# Refining a nanobody against an archaeal DUF2769 protein

The target was a DUF2769 domain-containing protein from Archaea, possibly a single domain of the full protein.

Target sequence: MEGMKDMSEEERTQAIEKIKEVCKTFCGECPSYKGTGETELAFCALGKSNAIKEEKGCLCPSCPITGQMSLRWNYYCTRGAGKEQSAAGNAEK

Starting nanobody (VHH): QVKLEESGGGSVQTGGSLRLTCAASGRTSSINTIGWFRQAPGKEREFVSGINLRYGRTGYADSVKGRFTISRDNAKNTVDLQMNSLKPEDTAIYYCAAFVVTIYHGYFDYALYWGQGTQVTVSS

Folding the sequences together gives this model.
């Protein structure tokens, strides 16, 4: 969301940790995340996973976090964070 | 406070269809996302489909993509899951969940609400 644009680096880091609370309950149910051994979260902001290799469906377009952050892509876990996908010209979803 | 009530579950033969409805009441304008989840006996709960209520964007597990369609009716405060081409593997208790998230400059608020669940049984 726009509010995060004005945050200091420390404030942004704290916000990301709070966002992970939602990710545990939302992304933890993701078919592409479960069973991969991955323990990291918030790929939309932090970048792609080193452990997630298969795309078995994506819940991110419906996610409250990506909606609040105005992120329009999917599969951040395998394809990269929103800024990386924007820079790459990936199709919006 | 948000309350969710599922309806539309039941028994159907392989290849059949069912339509589930998640009816929301209370502070419904605060809901960001409604998701459908399911849990079969002896298995972990899994995501089925979700919809962002502001933007209408949807997500699906690949196991249901092309067969299930999630949709919303903002006037009725309902979210439906149309389930076509049902398979025995779709047998589960289906739950809707409401995700209420606000993120604004130093402010964070999050609440998760679940419905009671509705049984879907697909026989061969």
């Amino acid at each position: 969301m726009e509010g995060m644009k004005d945050m200091s680096e420390e404030e942004r880091t704290q916000a990301i940790e709070k966002i992970k609370e939602v990710c545990k309950t939302f992304c933890g149910e993701c078919p592409s995340y479960k069973g991969t051994g991955e323990t990291e979260l918030a790929f939309c902001a932090l970048g792609k996973s080193n452990a997630i290799k298969e795309e078995k469906g994506c819940l991110c377009p419906s996610c409250p976090i990506t909606g609040q952050m105005s992120l329009r892509w999917n599969y951040y876990c395998t394809r990269g964070a929103g800024k990386e996908q924007s820079a790459a010209g990936n199709a919006e979803k | 406070q948000v309350k969710l009530e599922e309806s539309g579950g039941g028994s159907v033969q392989t290849g059949g269809s069912l339509r589930l409805t998640c009816a929301a009441s209370g502070r419904t304008s605060s809901i960001n996302t409604i998701g459908w989840f399911r849990q079969a006996p002896g298995k972990e709960r899994e995501f089925v489909s979700g919809i962002n209520l502001r933007y209408g964007r949807t997500g699906y597990a690949d196991s249901v993509k092309g067969r299930f369609t999630i949709s919303r009716d903002n006037a009725k405060n309902t979210v439906d899951l149309q389930m076509n081409s049902l398979k025995p593997e779709d047998t589960a208790i289906y739950y809707c969940a409401a995700f209420v998230v606000t993120i604004y400059h130093g402010y964070f608020d999050y609440a998760l609400y679940w419905g009671q669940g509705t049984q879907v049984t697909v026989s061969s």

The site combined a helical face, carrying target Val22, Thr25 and Phe26, with the stretch from target Lys56 through Ser62 and Pro64 to Gln68. The binder met it with its CDR loops and part of its framework. Numbering is sequential along each chain and follows no antibody scheme. All structures and outcomes here were computed, not measured, with each change in binding reflecting how a structure prediction model rated that variant's interface.

## 1. Tyr55→Arg + Phe99→Trp + Tyr110→Phe

In the starting binder, Tyr55 of CDR2 lay against target Gly67. In CDR3, Phe99 rested on target Phe26, while Tyr110 touched target Val22 and hydrogen-bonded to Thr25. The predicted effect of the three mutations was strongly positive, and all were carried forward.

Arg55 formed hydrogen bonds to target Ser70 and the Gly67 backbone. Trp99 kept target Phe26, reached Pro64 and hydrogen-bonded to Thr25, while Phe110 lay along target Glu21, Val22 and Thr25. The indole plausibly helped by bridging both parts of the site and replacing the bond lost with the tyrosine hydroxyl, although no mutation was isolated.

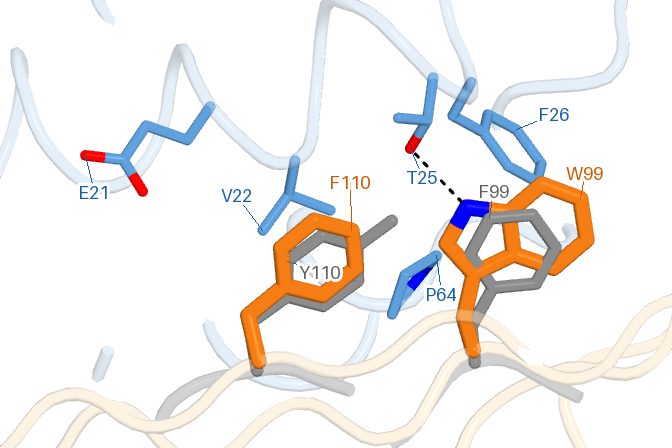
Phe99→Trp and Tyr110→Phe beside target Val22, Thr25, Phe26 and Pro64, with old side chains gray, new ones orange and target residues blue. These views use one predicted model apiece and draw its polar contacts as dashes; the discussion ignores those that don't recur across predictions.

## 2. Trp99→Leu

This candidate put a smaller aliphatic side chain in place of the indole spanning target Thr25, Phe26 and Pro64. By the model, it was much less likely to bind than the best design so far, and no reliable complex emerged. Leucine has neither the indole's reach nor its hydrogen-bond donor, suggesting that hydrophobicity alone was insufficient here.

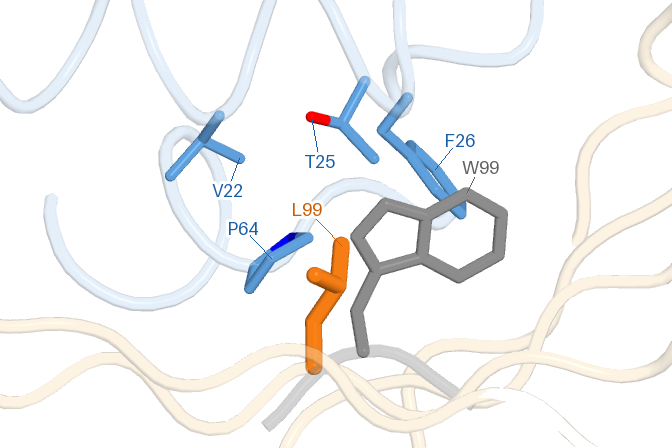
Trp99→Leu near target Thr25, Phe26 and Pro64.

## 3. Gly50→Ala + Gly59→Asp + Ile103→Leu

Both CDR2 glycines only grazed the target around Leu59 and Ser62, and binder Ile103 contacted target Ile19. The combination was predicted to be deleterious and was dropped.

Ala50 reached target Phe26 and Asp59 hydrogen-bonded to target Ser62, but Leu103 made only glancing contacts. Binder Phe47 lost target Phe26, and binder Arg55 lost its hydrogen bonds. Filling the space beside the glycines may have disturbed better contacts nearby.

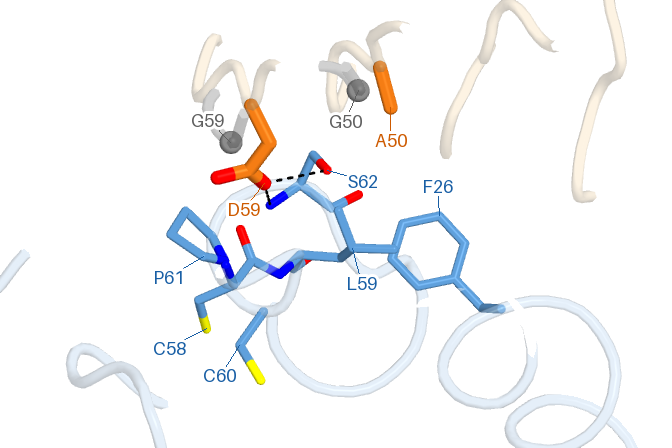
Gly59→Asp and Gly50→Ala with target Phe26, Leu59, Pro61 and Ser62.

## 4. Val101→Leu + Phe108→Leu

Binder Val101 sat against target Val22 and Pro64, its backbone hydrogen-bonded to Gln68, while binder Phe108 covered target Lys18 and Val22. The pair was predicted to be neutral, so the best design so far stood.

Leu101 retained only target Pro64, and Leu108 lay on target Lys18 and Ile19. Binder Asn32 and Ile103 also lost packing. The thinner contacts did not explain the unchanged outcome, though both replacements preserved hydrophobic character.

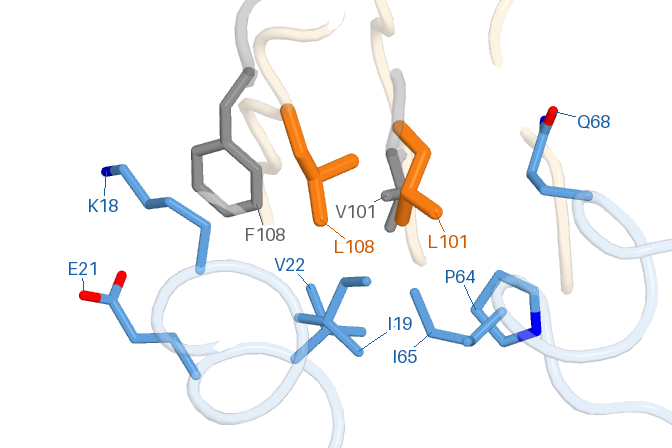
Phe108→Leu and Val101→Leu among target Lys18, Ile19, Val22 and Pro64.

## 5. Asn52→Tyr + Gly59→Asn

In CDR2, Asn52 touched target Ser62 and hydrogen-bonded to the Cys63 backbone, while Gly59 skimmed target Cys58, Leu59 and Ser62. Changing both had a negative predicted effect.

Tyr52 spread across target Ser62, Pro64 and Gly67 and bonded to the Gln68 backbone. Asn59 hydrogen-bonded to target Ser62 and the Cys58 backbone. However, binder Phe47 came away from target Phe26 and Glu29, and binder Arg55 from target Gly67. As in candidate 3, a side chain at binder position 59 may have unsettled the framework packing.

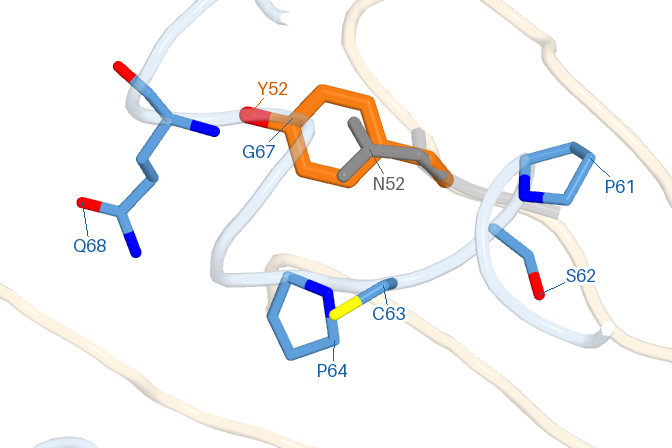
Asn52→Tyr beside target Ser62, Cys63, Pro64 and Gln68.

## 6. Asn32→Glu + Leu112→Ser

Asn32 in CDR1 rested on target Pro64, and Leu112 in CDR3 on target Thr25. The model judged this candidate less likely to bind than the best design so far.

Glu32 kept target Pro64 and added a hydrogen bond to Gln68, but Ser112 made no lasting contact and binder Phe47 lost target Phe26. Removing the leucine's nonpolar cover may have outweighed the new polar bond.

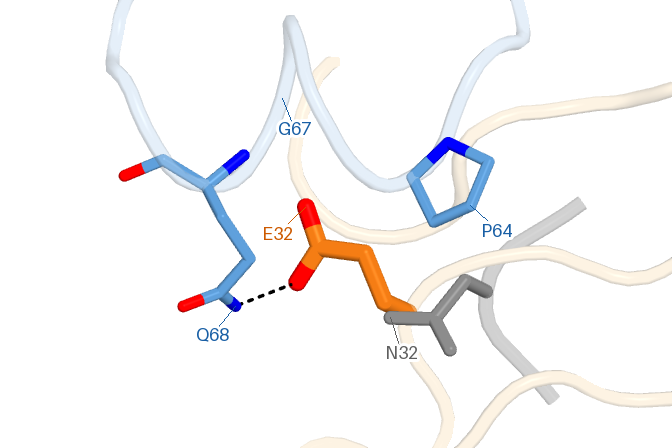
Asn32→Glu with target Pro64, Gly67 and Gln68.

## 7. Thr33→Ser + Asn52→Tyr

Binder Thr33 hydrogen-bonded to the backbone of target Ser62 and touched Pro64, close to where binder Asn52 met target Ser62 and Cys63. These mutations were predicted to be beneficial, and both joined the best design so far.

Ser33 preserved the backbone bond, and Tyr52 covered target Ser62, Pro64 and Gly67. The gain came even though binder Arg55 lost its hydrogen bonds and binder Arg57 left target Lys93. Since the same tyrosine appeared in candidate 5, context evidently mattered: the ring may have benefited from the smaller serine nearby, from retaining binder Gly59, or both.

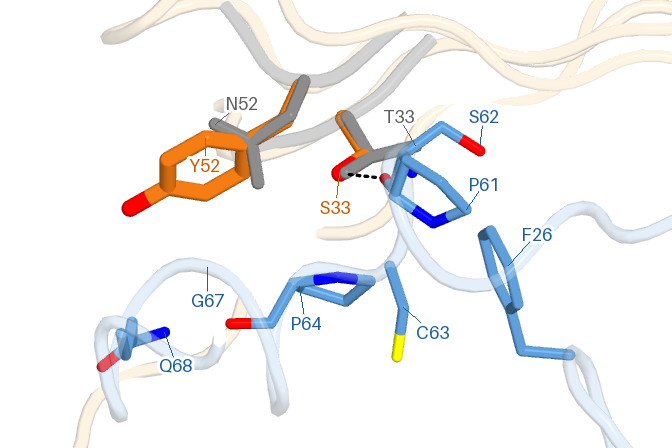
Asn52→Tyr and Thr33→Ser near target Ser62, Pro64 and Gly67.

## 8. Trp99→Phe + Phe110→Ile

Binder Trp99 linked target Thr25, Phe26 and Pro64, and binder Phe110 lay along target Glu21, Val22 and Thr25. The predicted effect was strongly negative, and the model could not place the binder with confidence.

Phe99 had been compatible with a bound pose in the starting design, where binder position 110 was aromatic. Shrinking both side chains probably removed too much cover from the helix, along with the indole's hydrogen bond.

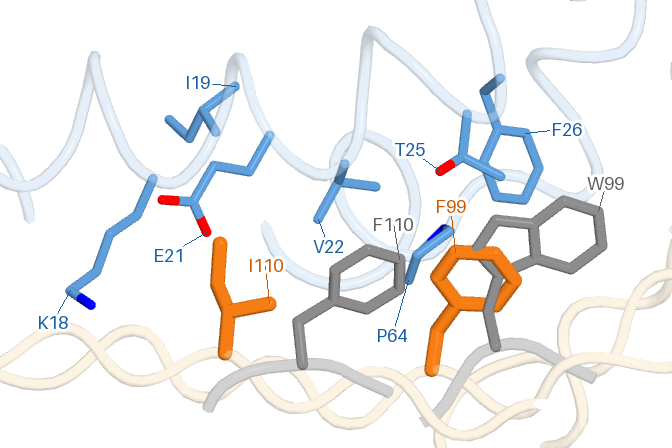
Trp99→Phe and Phe110→Ile with target Glu21, Val22, Thr25 and Phe26.

## 9. Ser33→Arg + Tyr52→Gln + Thr58→Val

All three binder residues bordered target Ser62: Ser33 bonded to its backbone, Tyr52 lay over it and Thr58 brushed it. This candidate came out much less likely to bind, by the model.

Without a dependable pose, contacts offered no explanation. Arginine may have been too long for the space serine occupied, and glutamine lacked the ring's flat packing surface.

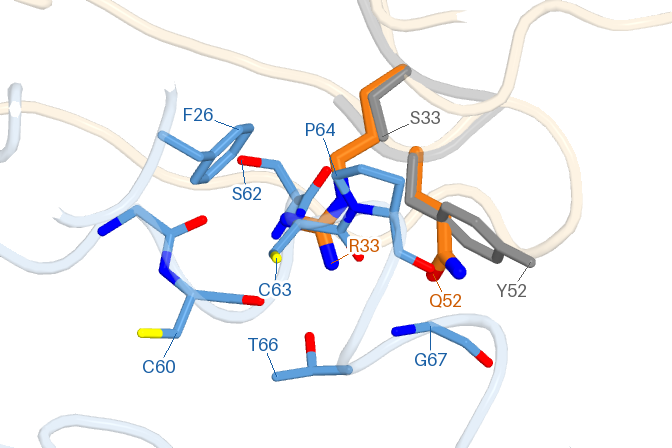
Tyr52→Gln and Ser33→Arg, laid onto the earlier design's pose, near target Phe26, Ser62 and Pro64.

## 10. Ser33→Leu + Tyr52→His

Here the mutations replaced the hydroxyl bonded to target Ser62 and the ring covering target Pro64 and Gly67. Together they were predicted to be strongly deleterious, leaving the binding mode uncertain. Leucine's side chain cannot make the serine's hydrogen bond, and histidine is smaller and more polar than tyrosine, so either could have been responsible.

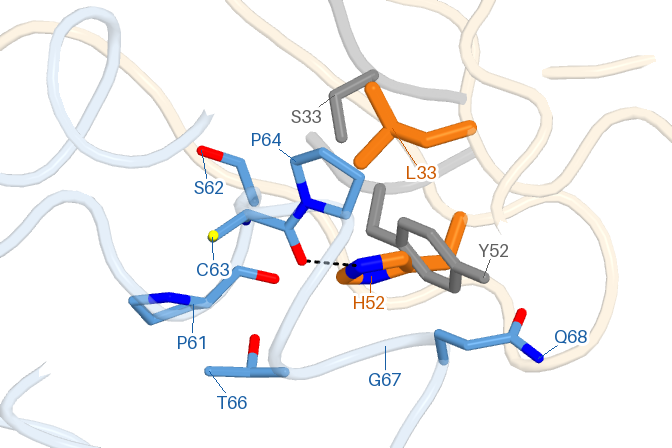
Tyr52→His and Ser33→Leu beside target Ser62, Pro64 and Gly67.

## 11. Ile51→Ala + Gly59→Tyr + Ile103→Val

Binder Ile51 and Gly59 made only marginal contact around target Ser62, and binder Ile103 by now touched target Met1. The model gave a large negative effect and no convincing complex.

Crowding by Tyr59 would fit the earlier results with aspartate and asparagine there. Ile51 usually points into a nanobody's core, so trimming it might also have loosened CDR2.

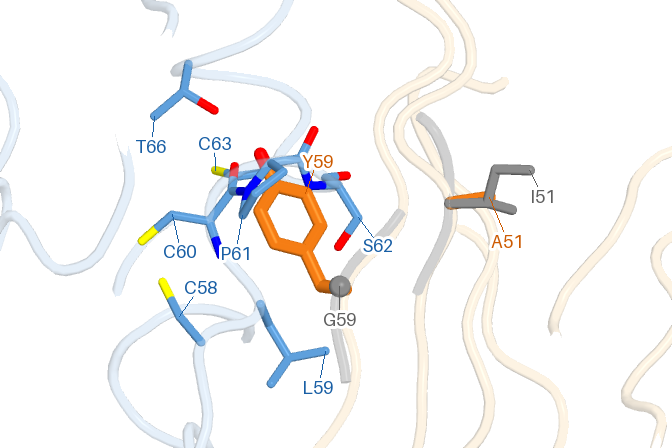
Gly59→Tyr and Ile51→Ala, superimposed on the earlier design's pose, with target Cys58, Leu59, Pro61 and Ser62.

## 12. Tyr52→Glu + Gly106→Tyr + Phe108→Leu

Binder Tyr52 covered target Ser62, Pro64 and Gly67. In CDR3, the Gly106 backbone hydrogen-bonded to target Lys18, and Phe108 touched target Lys18 and Val22. Binding was predicted to be far less likely than for the best design so far.

Glu52 lost target Pro64, although binder Ser33 picked it up. Tyr106 lost the backbone bond, and binder Arg55 came near the similarly charged target Arg72. Leu108 made the same contacts as in the neutral candidate 4, which cast more suspicion on the other two mutations.

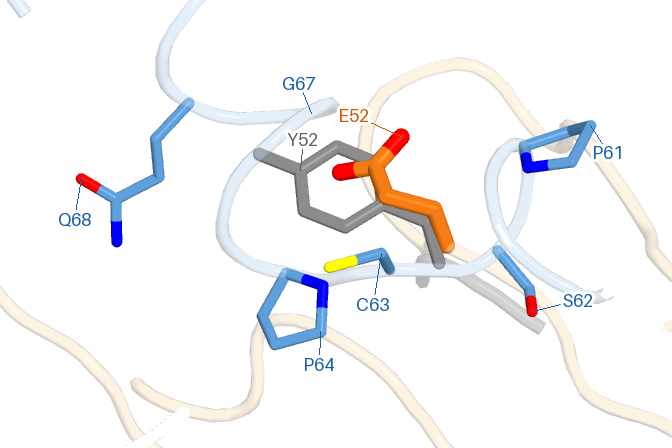
Tyr52→Glu near target Ser62, Pro64 and Gly67.

## 13. Tyr52→Pro + Thr58→Ile + Phe108→Asn

This candidate changed the ring over target Pro64, a threonine grazing target Pro61 and Ser62, and the ring against target Lys18 and Val22. It was predicted to be highly deleterious, with no trustworthy pose. Two aromatic surfaces disappeared at once, and proline may additionally have distorted CDR2.

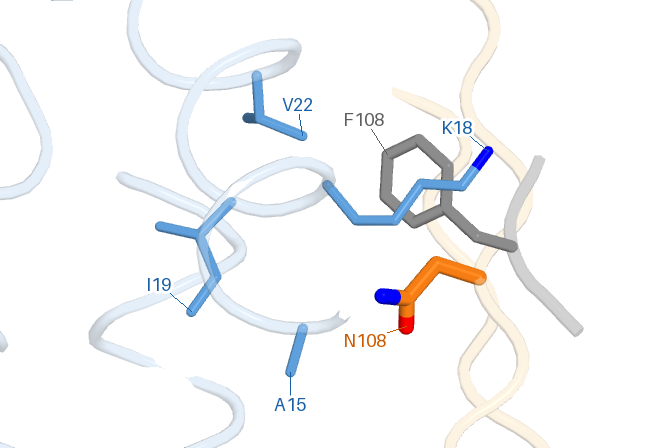
Phe108→Asn with target Ala15, Lys18, Ile19 and Val22.

## 14. Ile103→Phe

Binder Ile103 leaned on Met1 at the target's N-terminus. Enlarging it had essentially no predicted effect, and isoleucine stayed. Phe103 touched the same methionine. This position had changed partners between designs, suggesting a loose hydrophobic contact with little demand for a particular shape.

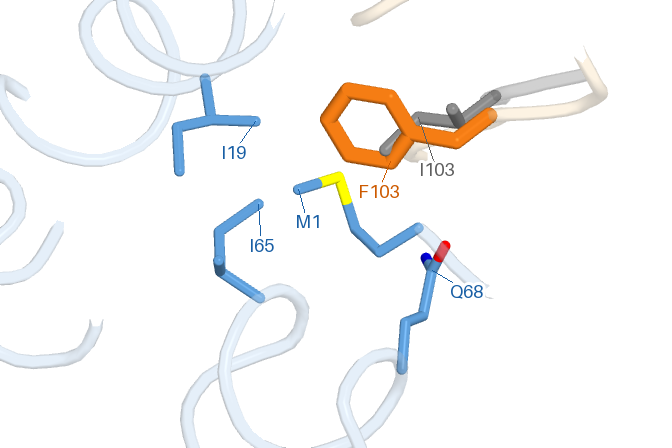
Ile103→Phe among target Met1, Ile19, Ile65 and Gln68.

## 15. Tyr52→Phe

This mutation removed only the hydroxyl from the ring lying on target Ser62, Pro64 and Gly67. The prediction was neutral, and tyrosine was retained. Phe52 kept the same packing, implying that in this background the ring mattered more than its hydroxyl.

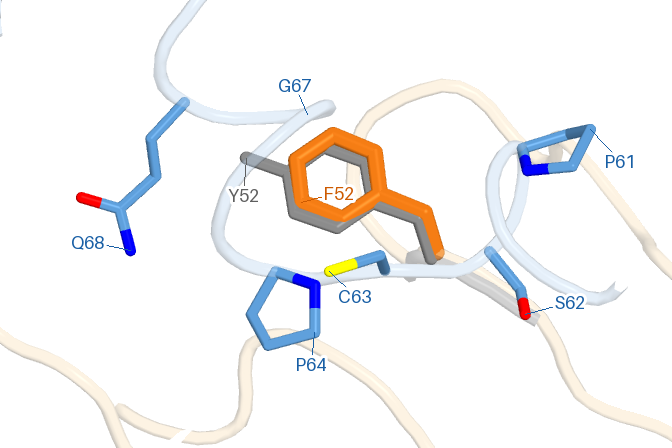
Tyr52→Phe beside target Ser62, Pro64 and Gly67.

## 16. Asn32→Asp

Binder Asn32 touched target Pro64, and aspartate introduced a negative charge with almost the same shape. By the model, this candidate was more likely to bind, and it became the best design so far.

Asp32 still rested on target Pro64, so its own contacts did not explain the gain. Elsewhere, binder Tyr52 gained packing and a hydrogen bond with target Glu2, and binder Arg54 took over target Met1 from binder Ile103. The charge may have indirectly favored an arrangement in which CDR2 held the target's N-terminus.

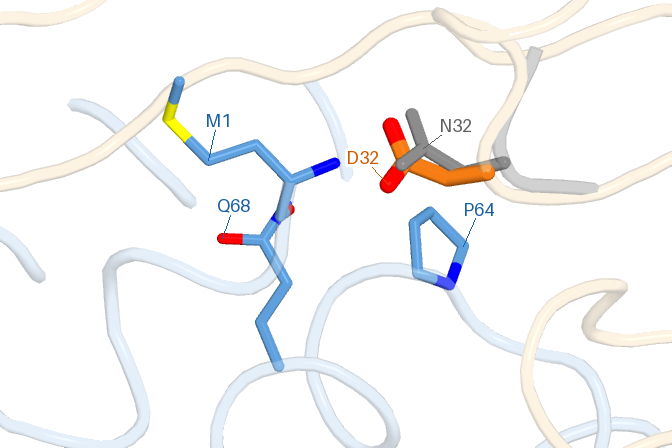
Asn32→Asp with target Met1, Pro64 and Gln68.

## 17. Arg54→Trp

Binder Arg54 lay against target Met1 and Glu2. The predicted effect of tryptophan was negative, so arginine remained.

Trp54 found no stable partner, and target Glu2 lost both its hydrogen bond to binder Tyr52 and its salt bridge to binder Arg55. A flexible, positive side chain probably helped to position this acidic residue in a way that a rigid, neutral indole could not.

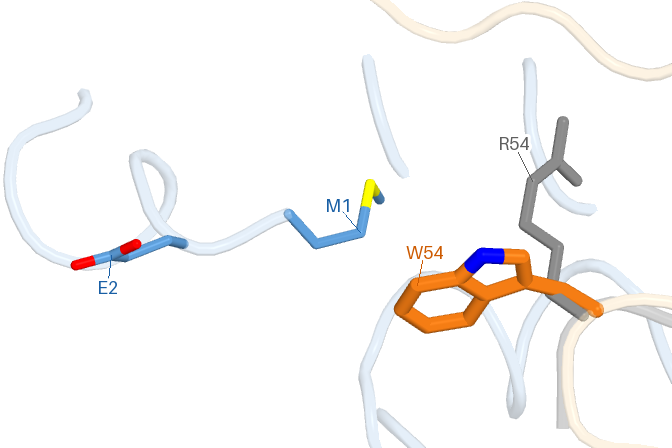
Arg54→Trp beside target Met1 and Glu2.

## 18. Gly50→Leu + Tyr104→Ser

Binder Gly50 scarcely met target Leu59 and Ser62, while binder Tyr104 rested on target Gly3. The pair was predicted to be strongly deleterious, and the model settled on no clear pose. Leucine may have crowded the interface, consistent with the alanine in candidate 3, but losing the tyrosine ring could also have contributed.

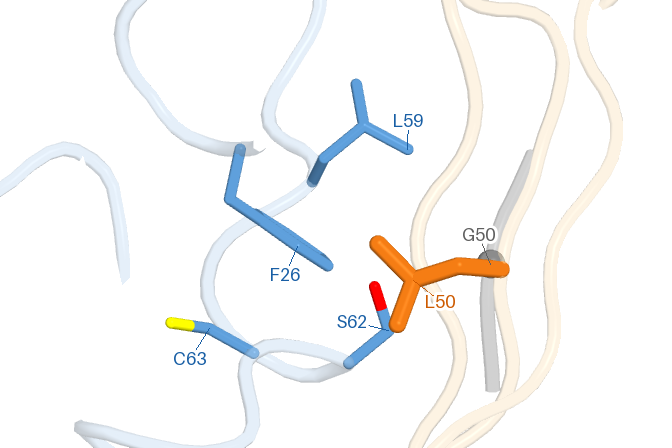
Gly50→Leu, placed on the earlier design's pose, near target Phe26, Leu59 and Ser62.

## 19. Phe110→Pro

Binder Phe110 stretched across target Glu21, Val22 and Thr25. With proline there, the model found binding much less likely.

Pro110 reached only target Val22, and binder Tyr52 and Arg54 lost contacts with the target's N-terminus. New contacts from binder Asp32 to target Gln68, and from binder Phe108 to target Ile19 and Ile65, did not compensate. Proline probably both uncovered the helix and altered the path of CDR3.

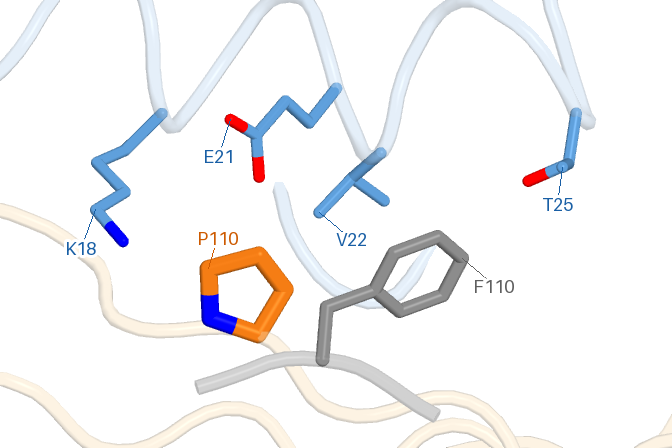
Phe110→Pro with target Lys18, Glu21, Val22 and Thr25.

## The final design and what this target wants

The best design overall was candidate 16, carrying Asn32→Asp + Thr33→Ser + Asn52→Tyr + Tyr55→Arg + Phe99→Trp + Tyr110→Phe. Its interface was modelled confidently, and it was predicted to be far more likely to bind than the start.

Final sequence: QVKLEESGGGSVQTGGSLRLTCAASGRTSSIDSIGWFRQAPGKEREFVSGIYLRRGRTGYADSVKGRFTISRDNAKNTVDLQMNSLKPEDTAIYYCAAWVVTIYHGYFDFALYWGQGTQVTVSS

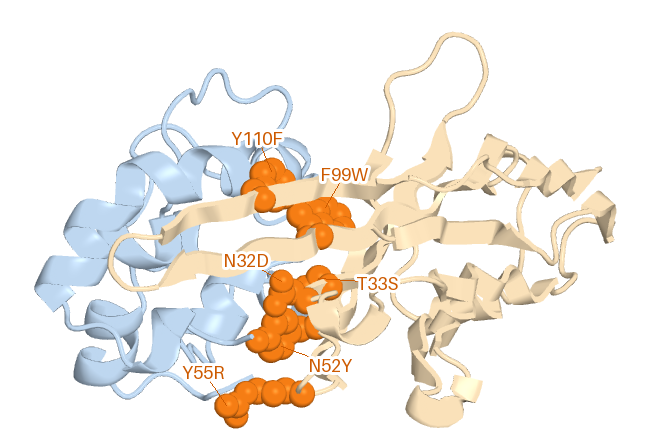
The whole final complex, with the target pale blue, the binder pale orange and side chains that differ from the start as orange spheres.

The predictions favored broad aromatic surfaces at the center of the site: binder Trp99 bridging target Thr25, Phe26 and Pro64, binder Phe110 along the helix, and tyrosine or phenylalanine at binder position 52 over target Pro64. Beside these, they favored a small hydroxyl side chain at binder position 33, aspartate at 32, and arginine at 54 near target Glu2. Binder positions 101, 103 and 108 tolerated some hydrophobic exchanges.

The framework, never mutated, supplied the remaining anchors in the model. Its Glu44 and Arg45 formed salt bridges with target Lys34 and Glu29, its Phe47 covered target Phe26 and Leu59, and its Tyr60 and Asp62 paired with the target backbone.

The clearest changes to avoid, each tested alone, were leucine at binder position 99, proline at 110 and tryptophan at 54. The predictions also argued for keeping binder Gly50 and Gly59 and avoiding bulk at position 33, although that evidence came only from combined mutations.